Client: How does a nanobody grip a surface where charged side chains, which prefer water, lie among hydrophobic ones, which prefer burial? My target is a bacterial arsenate reductase of the glutaredoxin-coupled type.

The target sequence is MTRIVLYHNPRCSKSRRALELLREGGYDIQVREYLKEPLSQGELEILIQKLGIVPNKLIRTTEVIFKKLEIGNVQDLSKERCVELLVEHPELLERPILETEEKACVGRPPELILDILG

The starting nanobody is EVQLQASGGGLVQAGGSLRLSCAASGSEGRKLIMAWYRQSPGKERELVAKSFKSYRYLADSVKGRFTISNDAAKNTVDLQMNSLKPEDTAVYYCNALDVSLGFLYDLNEEVWGQGTQVTVSS

Predicted complex (target, then binder):
């Protein structure tokens, strides 16, 4: 049984669409509402490794909290600083994210999650 | 760059069938989400069907009557339209969204084909 986790925000239309795709496809998924159960530093580090992207791409710069923190250029942030921000402010995490045992991807557009499942 | 050519429209009586075809050129090695949209007079363009990998989506208004299929060898996506109704009358547009570079790009390239008219007479 392949372990599949969807990092989900029910208020996000793309996140809801990704969940629909997975359920329509019959996948047995674990839904992680990361705003209610935030990711730890260790969980984020593993997820970032599976995603294979620069960590600052996971930070939603359009959020009110990002602007209030006055970080400036997100591209100047170290990996460690990005992880720290995501631990302290889970609302900054880009979503949805699909994670399998070996891979992960950001589902924007939502259909992109299908690329790592098949 | 990806270019789309739609074909197969026309005039048909209610209850009839049509098959629309969309050929994608310049698509070698690309990951494309392919879709059909339609626009009736005085209405906004609406999604009819979408295809990516093995995933197929059909709008509720056409479920059971339309099917979407693709032919990877010909780089085409087809919309088979059965049991046509006058309310299906619209200009139909093929659309492709290039997701080959994944999430890292703020703008996925979206390409539209020329519209093809479908007219269903009662």
């Amino acid at each position: 049984m392949t372990r599949i986790v969807l990092y989900h925000n029910p208020r996000c239309s793309k996140s809801r669409r990704a969940l629909e795709l997975l359920r329509e496809g019959g996948y047995d998924i674990q839904v992680r509402e990361y705003l209610k159960e935030p990711l730890s530093q260790g969980e984020l580090e593993i997820l970032i490794q599976k995603l294979g992207i620069v960590p600052n791409k996971l930070i939603r710069t359009t959020e009110v909290i990002f602007k209030k923190l006055e970080i400036g250029n997100v591209q100047d942030l170290s990996k460690e600083r990005c992880v720290e921000l995501l631990v302290e402010h889970p609302e900054l995490l880009e979503r949805p994210i699909l994670e399998t045992e070996e891979k992960a991807c950001v589902g924007r557009p939502p259909e992109l999650i299908l690329d790592i499942l098949g | 760059e990806v270019q789309l050519q739609a074909s197969g429209g026309g005039l048909v009586q209610a209850g009839g069938s049509l098959r629309l075809s969309c050929a994608a050129s310049g698509s070698e090695g690309r990951k494309l989400i392919m879709a059909w949209y339609r626009q009736s007079p005085g209405k906004e363009r609406e999604l009819v069907a979408k295809s990516f990998k093995s995933y197929r989506y059909l709008a509720d208004s056409v479920k059971g009557r339309f099917t979407i299929s693709n032919d990877a060898a010909k780089n085409t996506v087809d919309l088979q339209m059965n049991s046509l109704k006058p309310e299906d009358t619209a200009v139909y547009y093929c659309n492709a969204l290039d997701v080959s570079l994944g999430f890292l790009y703020d703008l996925n390239e979206e390409v539209w084909g020329q519209g093809t008219q479908v007219t269903v007479s009662s």

Consultant: The starting binder addresses both kinds of chemistry. Its Lys31 in CDR1 and Lys53 in CDR2 form salt bridges with target Asp115, and its Lys50 pairs with target Glu111. Binder Phe52 and Tyr55 lie against target Glu111 and Leu114, with Tyr55 also reaching Leu21. In CDR3, Val99 covers target Pro109 and Leu112, while Phe103 sits among target Ile53, Lys57, Glu94, Val106 and Arg108.

Numbering runs sequentially along each chain, without an antibody scheme. The structures and the effects of mutations are all inferred by computation, not measured.

Client: What impact does N108Q have on predicted binding strength?

Consultant: Predicted binding strength increases. Binder Asn108, in CDR3, only grazes target Arg108, whereas glutamine hydrogen bonds to that residue's backbone. The extra methylene probably brings the amide within reach. Binder Phe103 loses its packing against target Lys57 and Glu94, but the balance is favorable, and this variant becomes the reference for what follows.

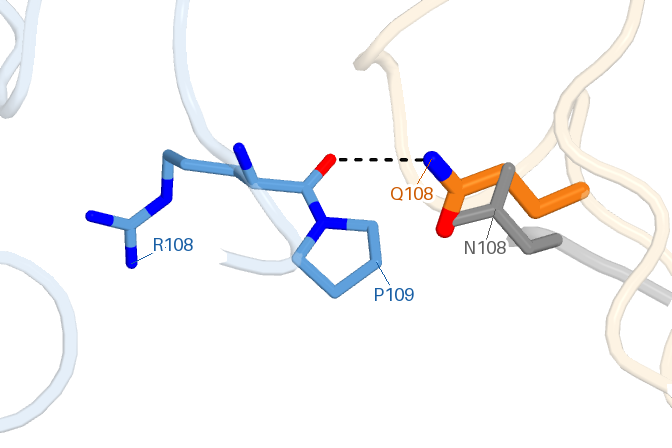
N108Q beside target Arg108 and Pro109, with the old side chain gray, the new one orange and target residues blue. Each close-up shows one of several predicted models, with close polar atoms joined by dashes; some don't hold up in repeat predictions, and the text doesn't count them.

Client: Assume Y57H+E109K is introduced. Is binding predicted to drop?

Consultant: No, it's predicted to rise, though the contacts don't explain why. Binder position 57, in CDR2, brushes target Arg17 as either tyrosine or histidine, and position 109, in CDR3, makes no lasting contact with either charge. Neither mutation can be credited alone, and both join N108Q in the reference.

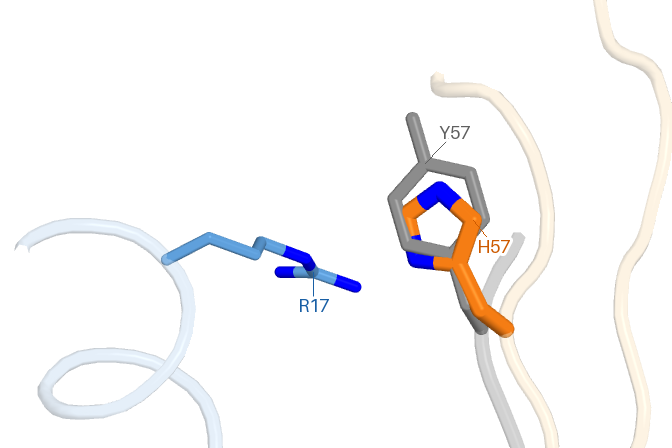
Y57H beside target Arg17.

Client: Is the F103Y+Q108N variant predicted to be a stronger binder?

Consultant: No, it's predicted to be far weaker. Binder Tyr103 keeps target Val106 and Arg108 but exchanges Ile53 for packing and a hydrogen bond with Glu94. Asn108 gives up the bond to the target backbone. Undoing the earlier gain probably accounts for some of the damage.

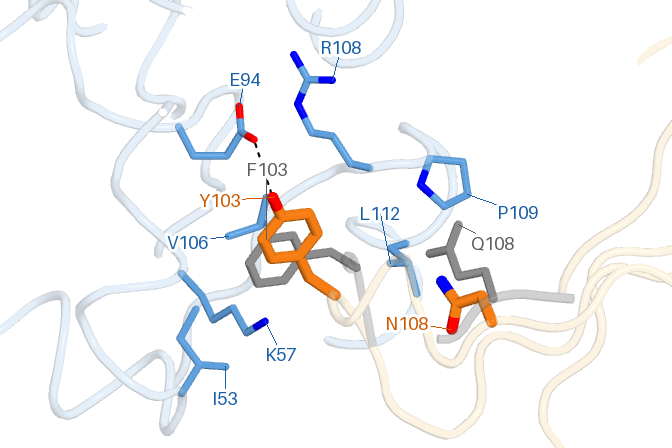
F103Y+Q108N with target Ile53, Glu94, Val106 and Arg108.

Client: Evaluate the effect of K31P+F52W on modelled affinity.

Consultant: Modelled affinity falls sharply, and the variant cannot be placed reliably on the target. In the reference, Lys31 pairs with target Asp115, and Phe52 rests on target Glu111 and Leu114. Proline removes the charge and constrains CDR1, while tryptophan may be too bulky against that helix. Either could be responsible.

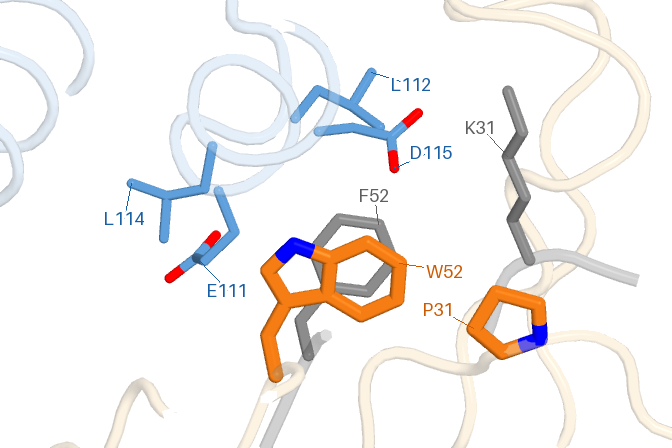
K31P+F52W with target Glu111, Leu112, Leu114 and Asp115.

Client: Is predicted binding diminished in the S54R variant?

Consultant: No, it's predicted to stay about level. Binder Ser54, in CDR2, has no consistent partner, and arginine merely skims target Gly118. The added charge finds no salt bridge, and the reference keeps serine.

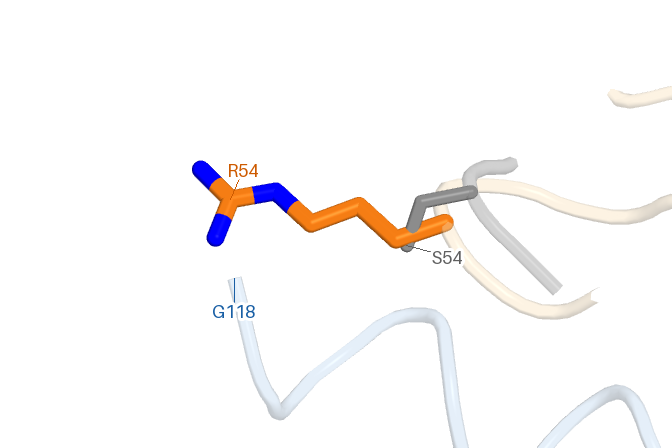
S54R beside target Gly118.

Client: Identify the impact of F103Y alone.

Consultant: Computed binding strength decreases. Binder Tyr103 retains the packing against target Ile53, Val106 and Arg108, adds Lys57, and hydrogen bonds to that lysine's backbone. The contacts alone don't account for a loss, but partly burying a hydroxyl may cost more than the bond repays. The drop is smaller than with F103Y+Q108N, which supports the value of Gln108.

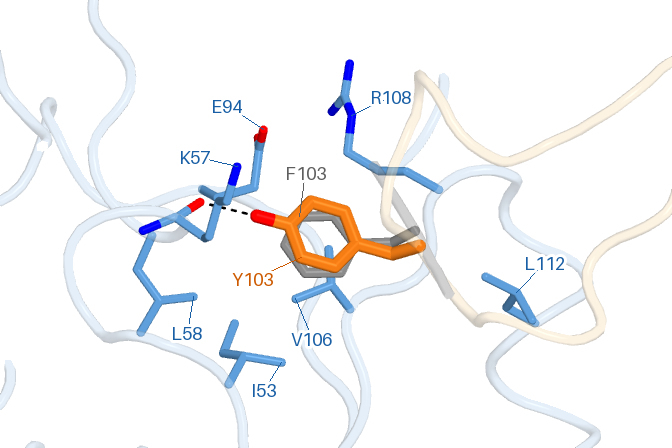
F103Y among target Ile53, Lys57, Val106 and Arg108.

Client: Suppose I33E+Y55W is introduced. Is binding expected to fall?

Consultant: Yes, it's expected to fall steeply, with no dependable bound arrangement. Binder Ile33, in CDR1, lies against target Glu111, so glutamate there could bring like charges together. The reference's Tyr55 hydrogen bonds to target Arg17 and covers Leu21, Glu111 and Leu114; tryptophan lacks its hydroxyl and needs more room. The two effects can't be separated.

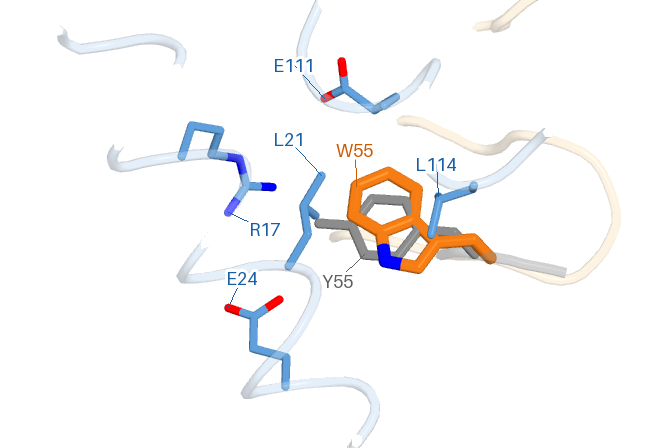
Y55W laid onto the reference's pose, with target Arg17, Leu21, Glu111 and Leu114.

Client: Does F52L+G102S make a stronger binder in the predictions?

Consultant: No, a much weaker one is predicted, and its position on the target is uncertain. Leucine keeps binder position 52 hydrophobic but removes the flat ring lying on target Glu111 and Leu114. Binder Gly102 lightly touches target Leu112, and serine might crowd that spot or restrict the shape of CDR3.

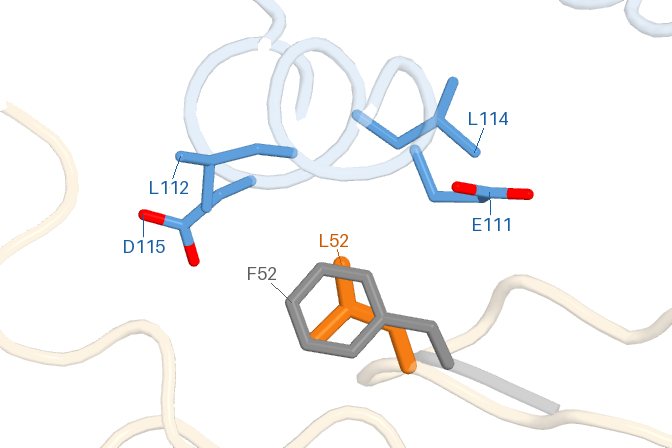
F52L with target Glu111, Leu112, Leu114 and Asp115.

Client: How does K31H+Q108T affect computed affinity?

Consultant: Computed affinity decreases greatly, and no trustworthy complex emerges. Histidine, mostly neutral, is a poor substitute for binder Lys31 in the salt bridge to target Asp115. Threonine is probably too short to reach the target Arg108 backbone as Gln108 does. Two polar links are put at risk together.

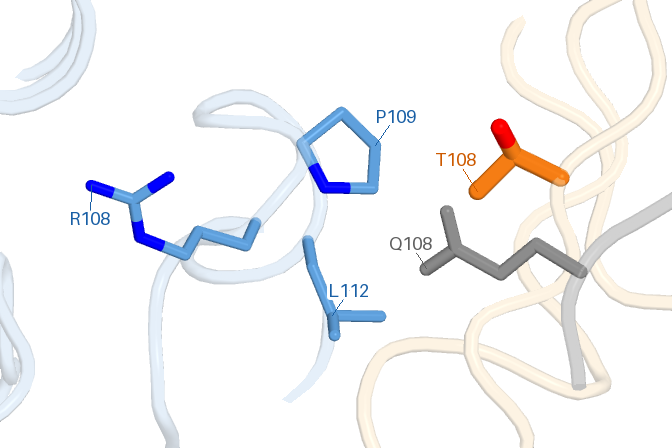
Q108T with target Arg108, Pro109 and Leu112.

Client: Is modelled binding diminished in the Y55H+L104T variant?

Consultant: Yes, modelled binding is diminished. Binder His55 still meets target Leu21 and Leu114 but loses tyrosine's packing with Glu111 and hydrogen bond to Arg17. In CDR3, Leu104 rests against target Lys57, which threonine hardly reaches. Both smaller side chains cover less of the target, so both may contribute.

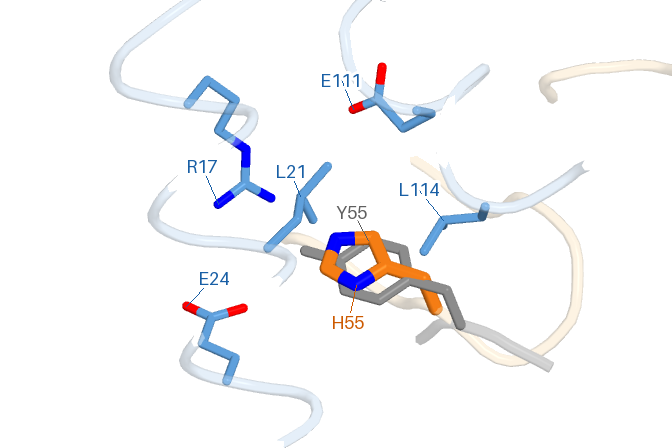
Y55H with target Arg17, Leu21, Glu111 and Leu114.

Client: What is the impact of F52V+G102E?

Consultant: Predicted binding strength drops heavily, leaving no clear binding geometry. Valine at binder position 52 probably cannot span target Glu111 and Leu114 as the ring does. Glutamate replaces a flexible glycine and would put a charge near the target's hydrophobic Leu112.

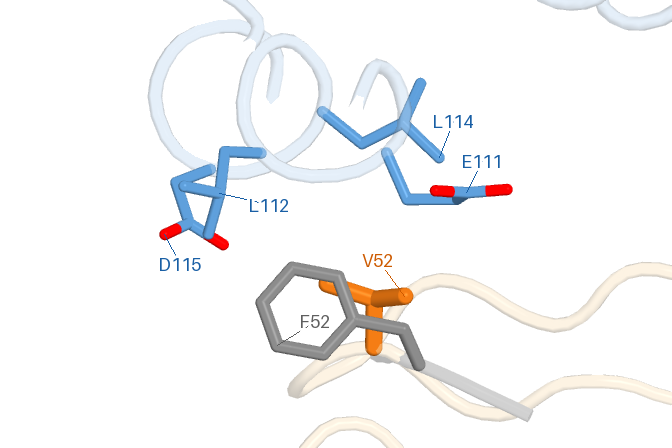
F52V with target Glu111, Leu112, Leu114 and Asp115.

Client: Assume F103S+Q108M is introduced. Is binding predicted to drop?

Consultant: Yes, it's predicted to drop a long way, and the new contacts can't be assigned with confidence. Serine removes the binder ring that meets target Ile53, Val106 and Arg108. Methionine has roughly glutamine's length but no amide for the backbone hydrogen bond, so CDR3 plausibly loses two holds at once.

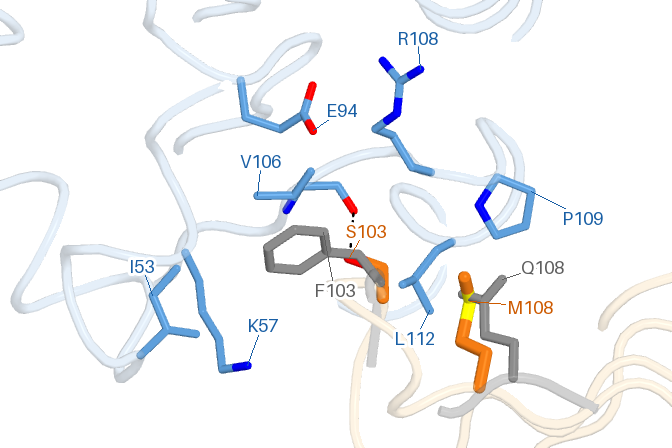
F103S+Q108M with target Ile53, Val106, Arg108 and Pro109.

Client: Is the I33R+F103Q variant expected to bind more strongly?

Consultant: No, it's expected to be weaker. Binder Arg33 keeps isoleucine's contact with target Glu111 and adds a salt bridge, but Gln103 holds none of phenylalanine's partners. Elsewhere, binder Phe52 gains target Leu112 and Asp115, and binder Lys53 gains Leu114, while Tyr55 loses its bond to target Arg17 and Val99 leaves target Pro109. Losing the ring may outweigh the new ion pair, whose own worth is unknown.

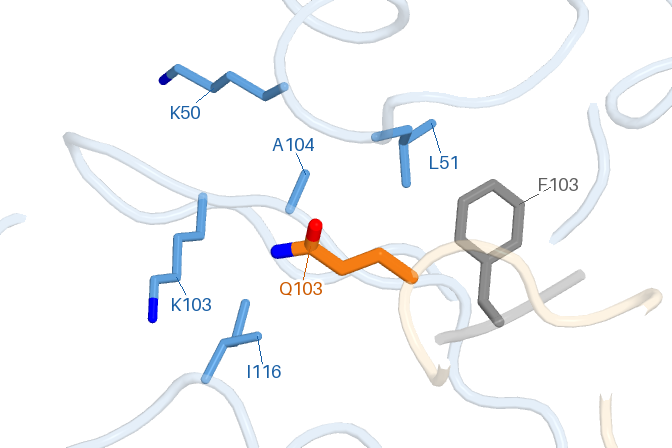
F103Q with the old binder laid onto the new pose, showing target Lys50, Leu51, Lys103, Ala104 and Ile116.

Client: Evaluate F52V by itself.

Consultant: Predicted affinity decreases severely, again without a reliable placement. Replacing binder Phe52 with valine is therefore enough to do the damage, even with Gly102 intact. The likely reason is that a short, branched side chain cannot replace a broad ring against target Glu111 and Leu114.

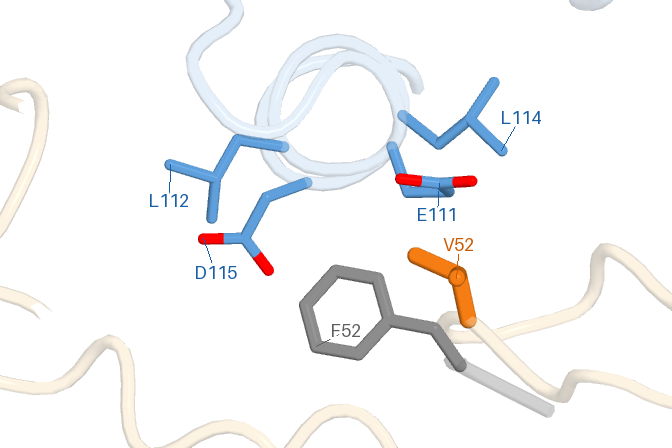
F52V alone, beside target Glu111, Leu112, Leu114 and Asp115.

Client: Does Q108Y diminish computed binding?

Consultant: Yes, computed binding is greatly diminished. Binder Tyr108 still hydrogen bonds to the target Arg108 backbone and also leans on Pro109, while Phe103 gains target Glu94. However, binder Leu97 loses its own contact with Pro109. The bulky ring may disturb how CDR3 sits, so preserving the hydrogen bond is not sufficient.

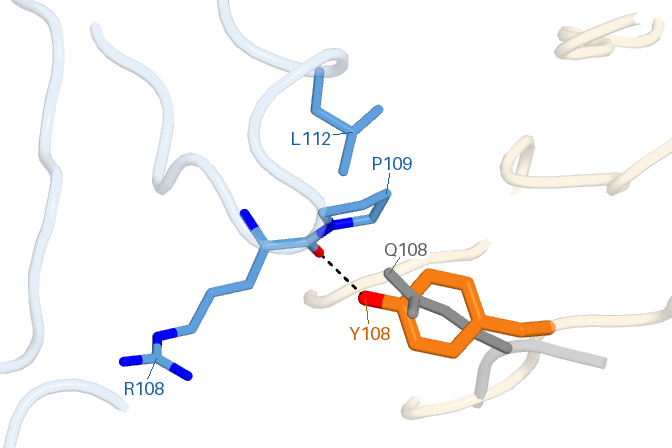
Q108Y with target Arg108, Pro109 and Leu112.

Client: Identify the impact of F52Y+F103W.

Consultant: Predicted binding strength increases. Binder Tyr52 keeps the ring against target Glu111 and Leu114 and adds a hydrogen bond to Asp115. Trp103 retains target Val106 and trades Ile53 and Arg108 for Lys57 and Glu94.

Binder Lys53 also gains target Leu114. Against that, binder Lys31 stops packing against Asp115, Tyr55 loses its bond to target Arg17, and binder Lys50 comes close to that arginine's like charge. The added hydroxyl, the larger ring or both may supply the benefit. Both mutations enter the reference.

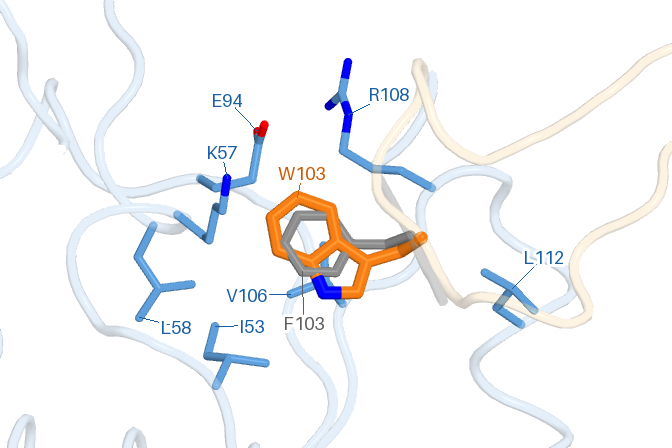
F103W among target Ile53, Lys57, Glu94, Val106 and Arg108.

Client: Suppose W103Y+Q108L is made in that reference. Is binding expected to drop?

Consultant: Yes, a large drop is expected. Binder Tyr103 keeps target Glu94 and Val106, hydrogen bonds to Glu94 and swaps Lys57 for Arg108. Leu108 meets target Pro109, but its side chain cannot bond to the Arg108 backbone. Binder Tyr55 gains a hydrogen bond to target Glu24, and Lys50 is no longer close to target Arg17. These gains apparently fail to make up for the indole and the amide.

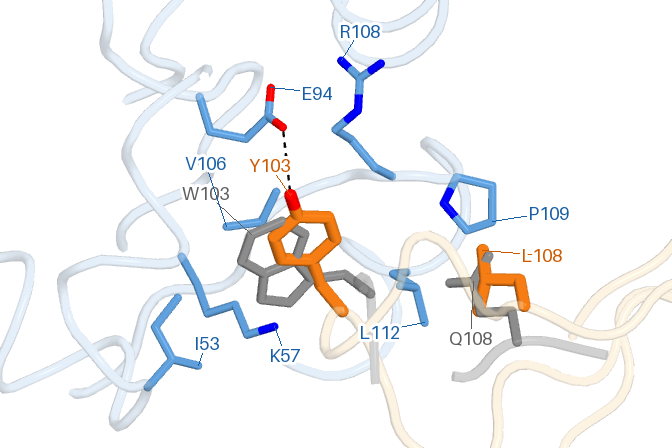
W103Y+Q108L with target Lys57, Glu94, Val106, Arg108 and Pro109.

Client: Is W103L+Q108E modelled as a stronger binder?

Consultant: No, it's modelled as far weaker. Binder Leu103 only brushes target Lys57 and loses Glu94 and Val106. Glu108 makes glancing contact with target Arg108 and Pro109 and no backbone bond, perhaps because a carboxylate cannot donate one as glutamine can. Binder Leu97 also loses Pro109, and separating binder Lys50 from target Arg17 does not rescue the variant.

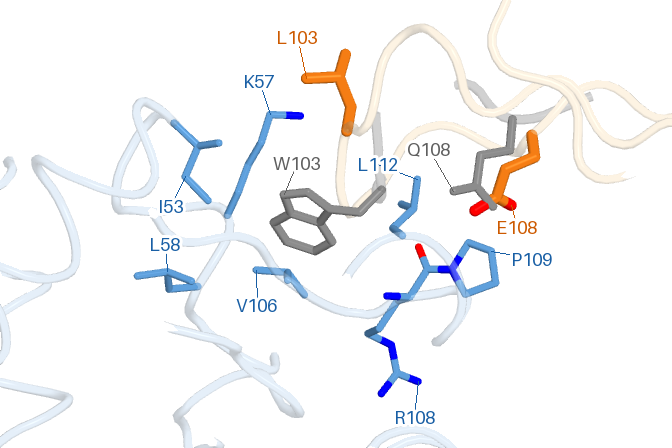
W103L+Q108E with target Lys57, Val106, Arg108 and Pro109.

Client: Which design comes out best overall?

Consultant: The one carrying F52Y+Y57H+F103W+N108Q+E109K. It is predicted to bind far better than the start, with moderate confidence in its modelled interface.

Its sequence is EVQLQASGGGLVQAGGSLRLSCAASGSEGRKLIMAWYRQSPGKERELVAKSYKSYRHLADSVKGRFTISNDAAKNTVDLQMNSLKPEDTAVYYCNALDVSLGWLYDLQKEVWGQGTQVTVSS

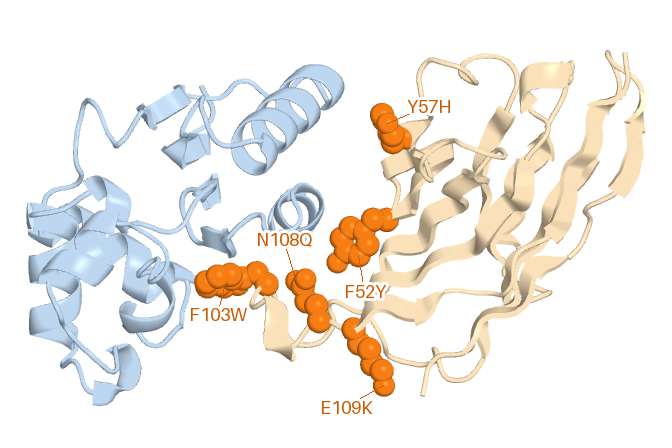
The whole final complex, with the target pale blue, the binder pale orange and side chains that differ from the start as orange spheres.

Client: So what does this target want from a binder?

Consultant: At the target helix bearing Glu111, Leu114 and Asp115, the predictions favor aromatic rings flanked by positive charges. Binder Lys31, Lys50 and Lys53 supply the salt bridges, with phenylalanine or tyrosine at 52 and tyrosine at 55. Hydrophobic Ile33, Leu97 and Val99 cover target Pro109, and Leu104 meets target Lys57.

In CDR3, they favor phenylalanine or tryptophan at 103, against target Val106 and its neighbors, and glutamine at 108, whose slender amide reaches the target Arg108 backbone. Binder His57 and Lys109 are favored as a pair, for no evident structural reason.

The predictions argue most directly against valine at binder position 52 and tyrosine at 103 or 108. On the weaker evidence of paired mutations, they also discourage nonaromatic residues at 103, other replacements for Gln108, an acid at 33, and giving up Lys31 or Tyr55. An extra hydrogen bond is no guarantee of a gain: the side chain that carries it apparently has to suit its surroundings in size and polarity too.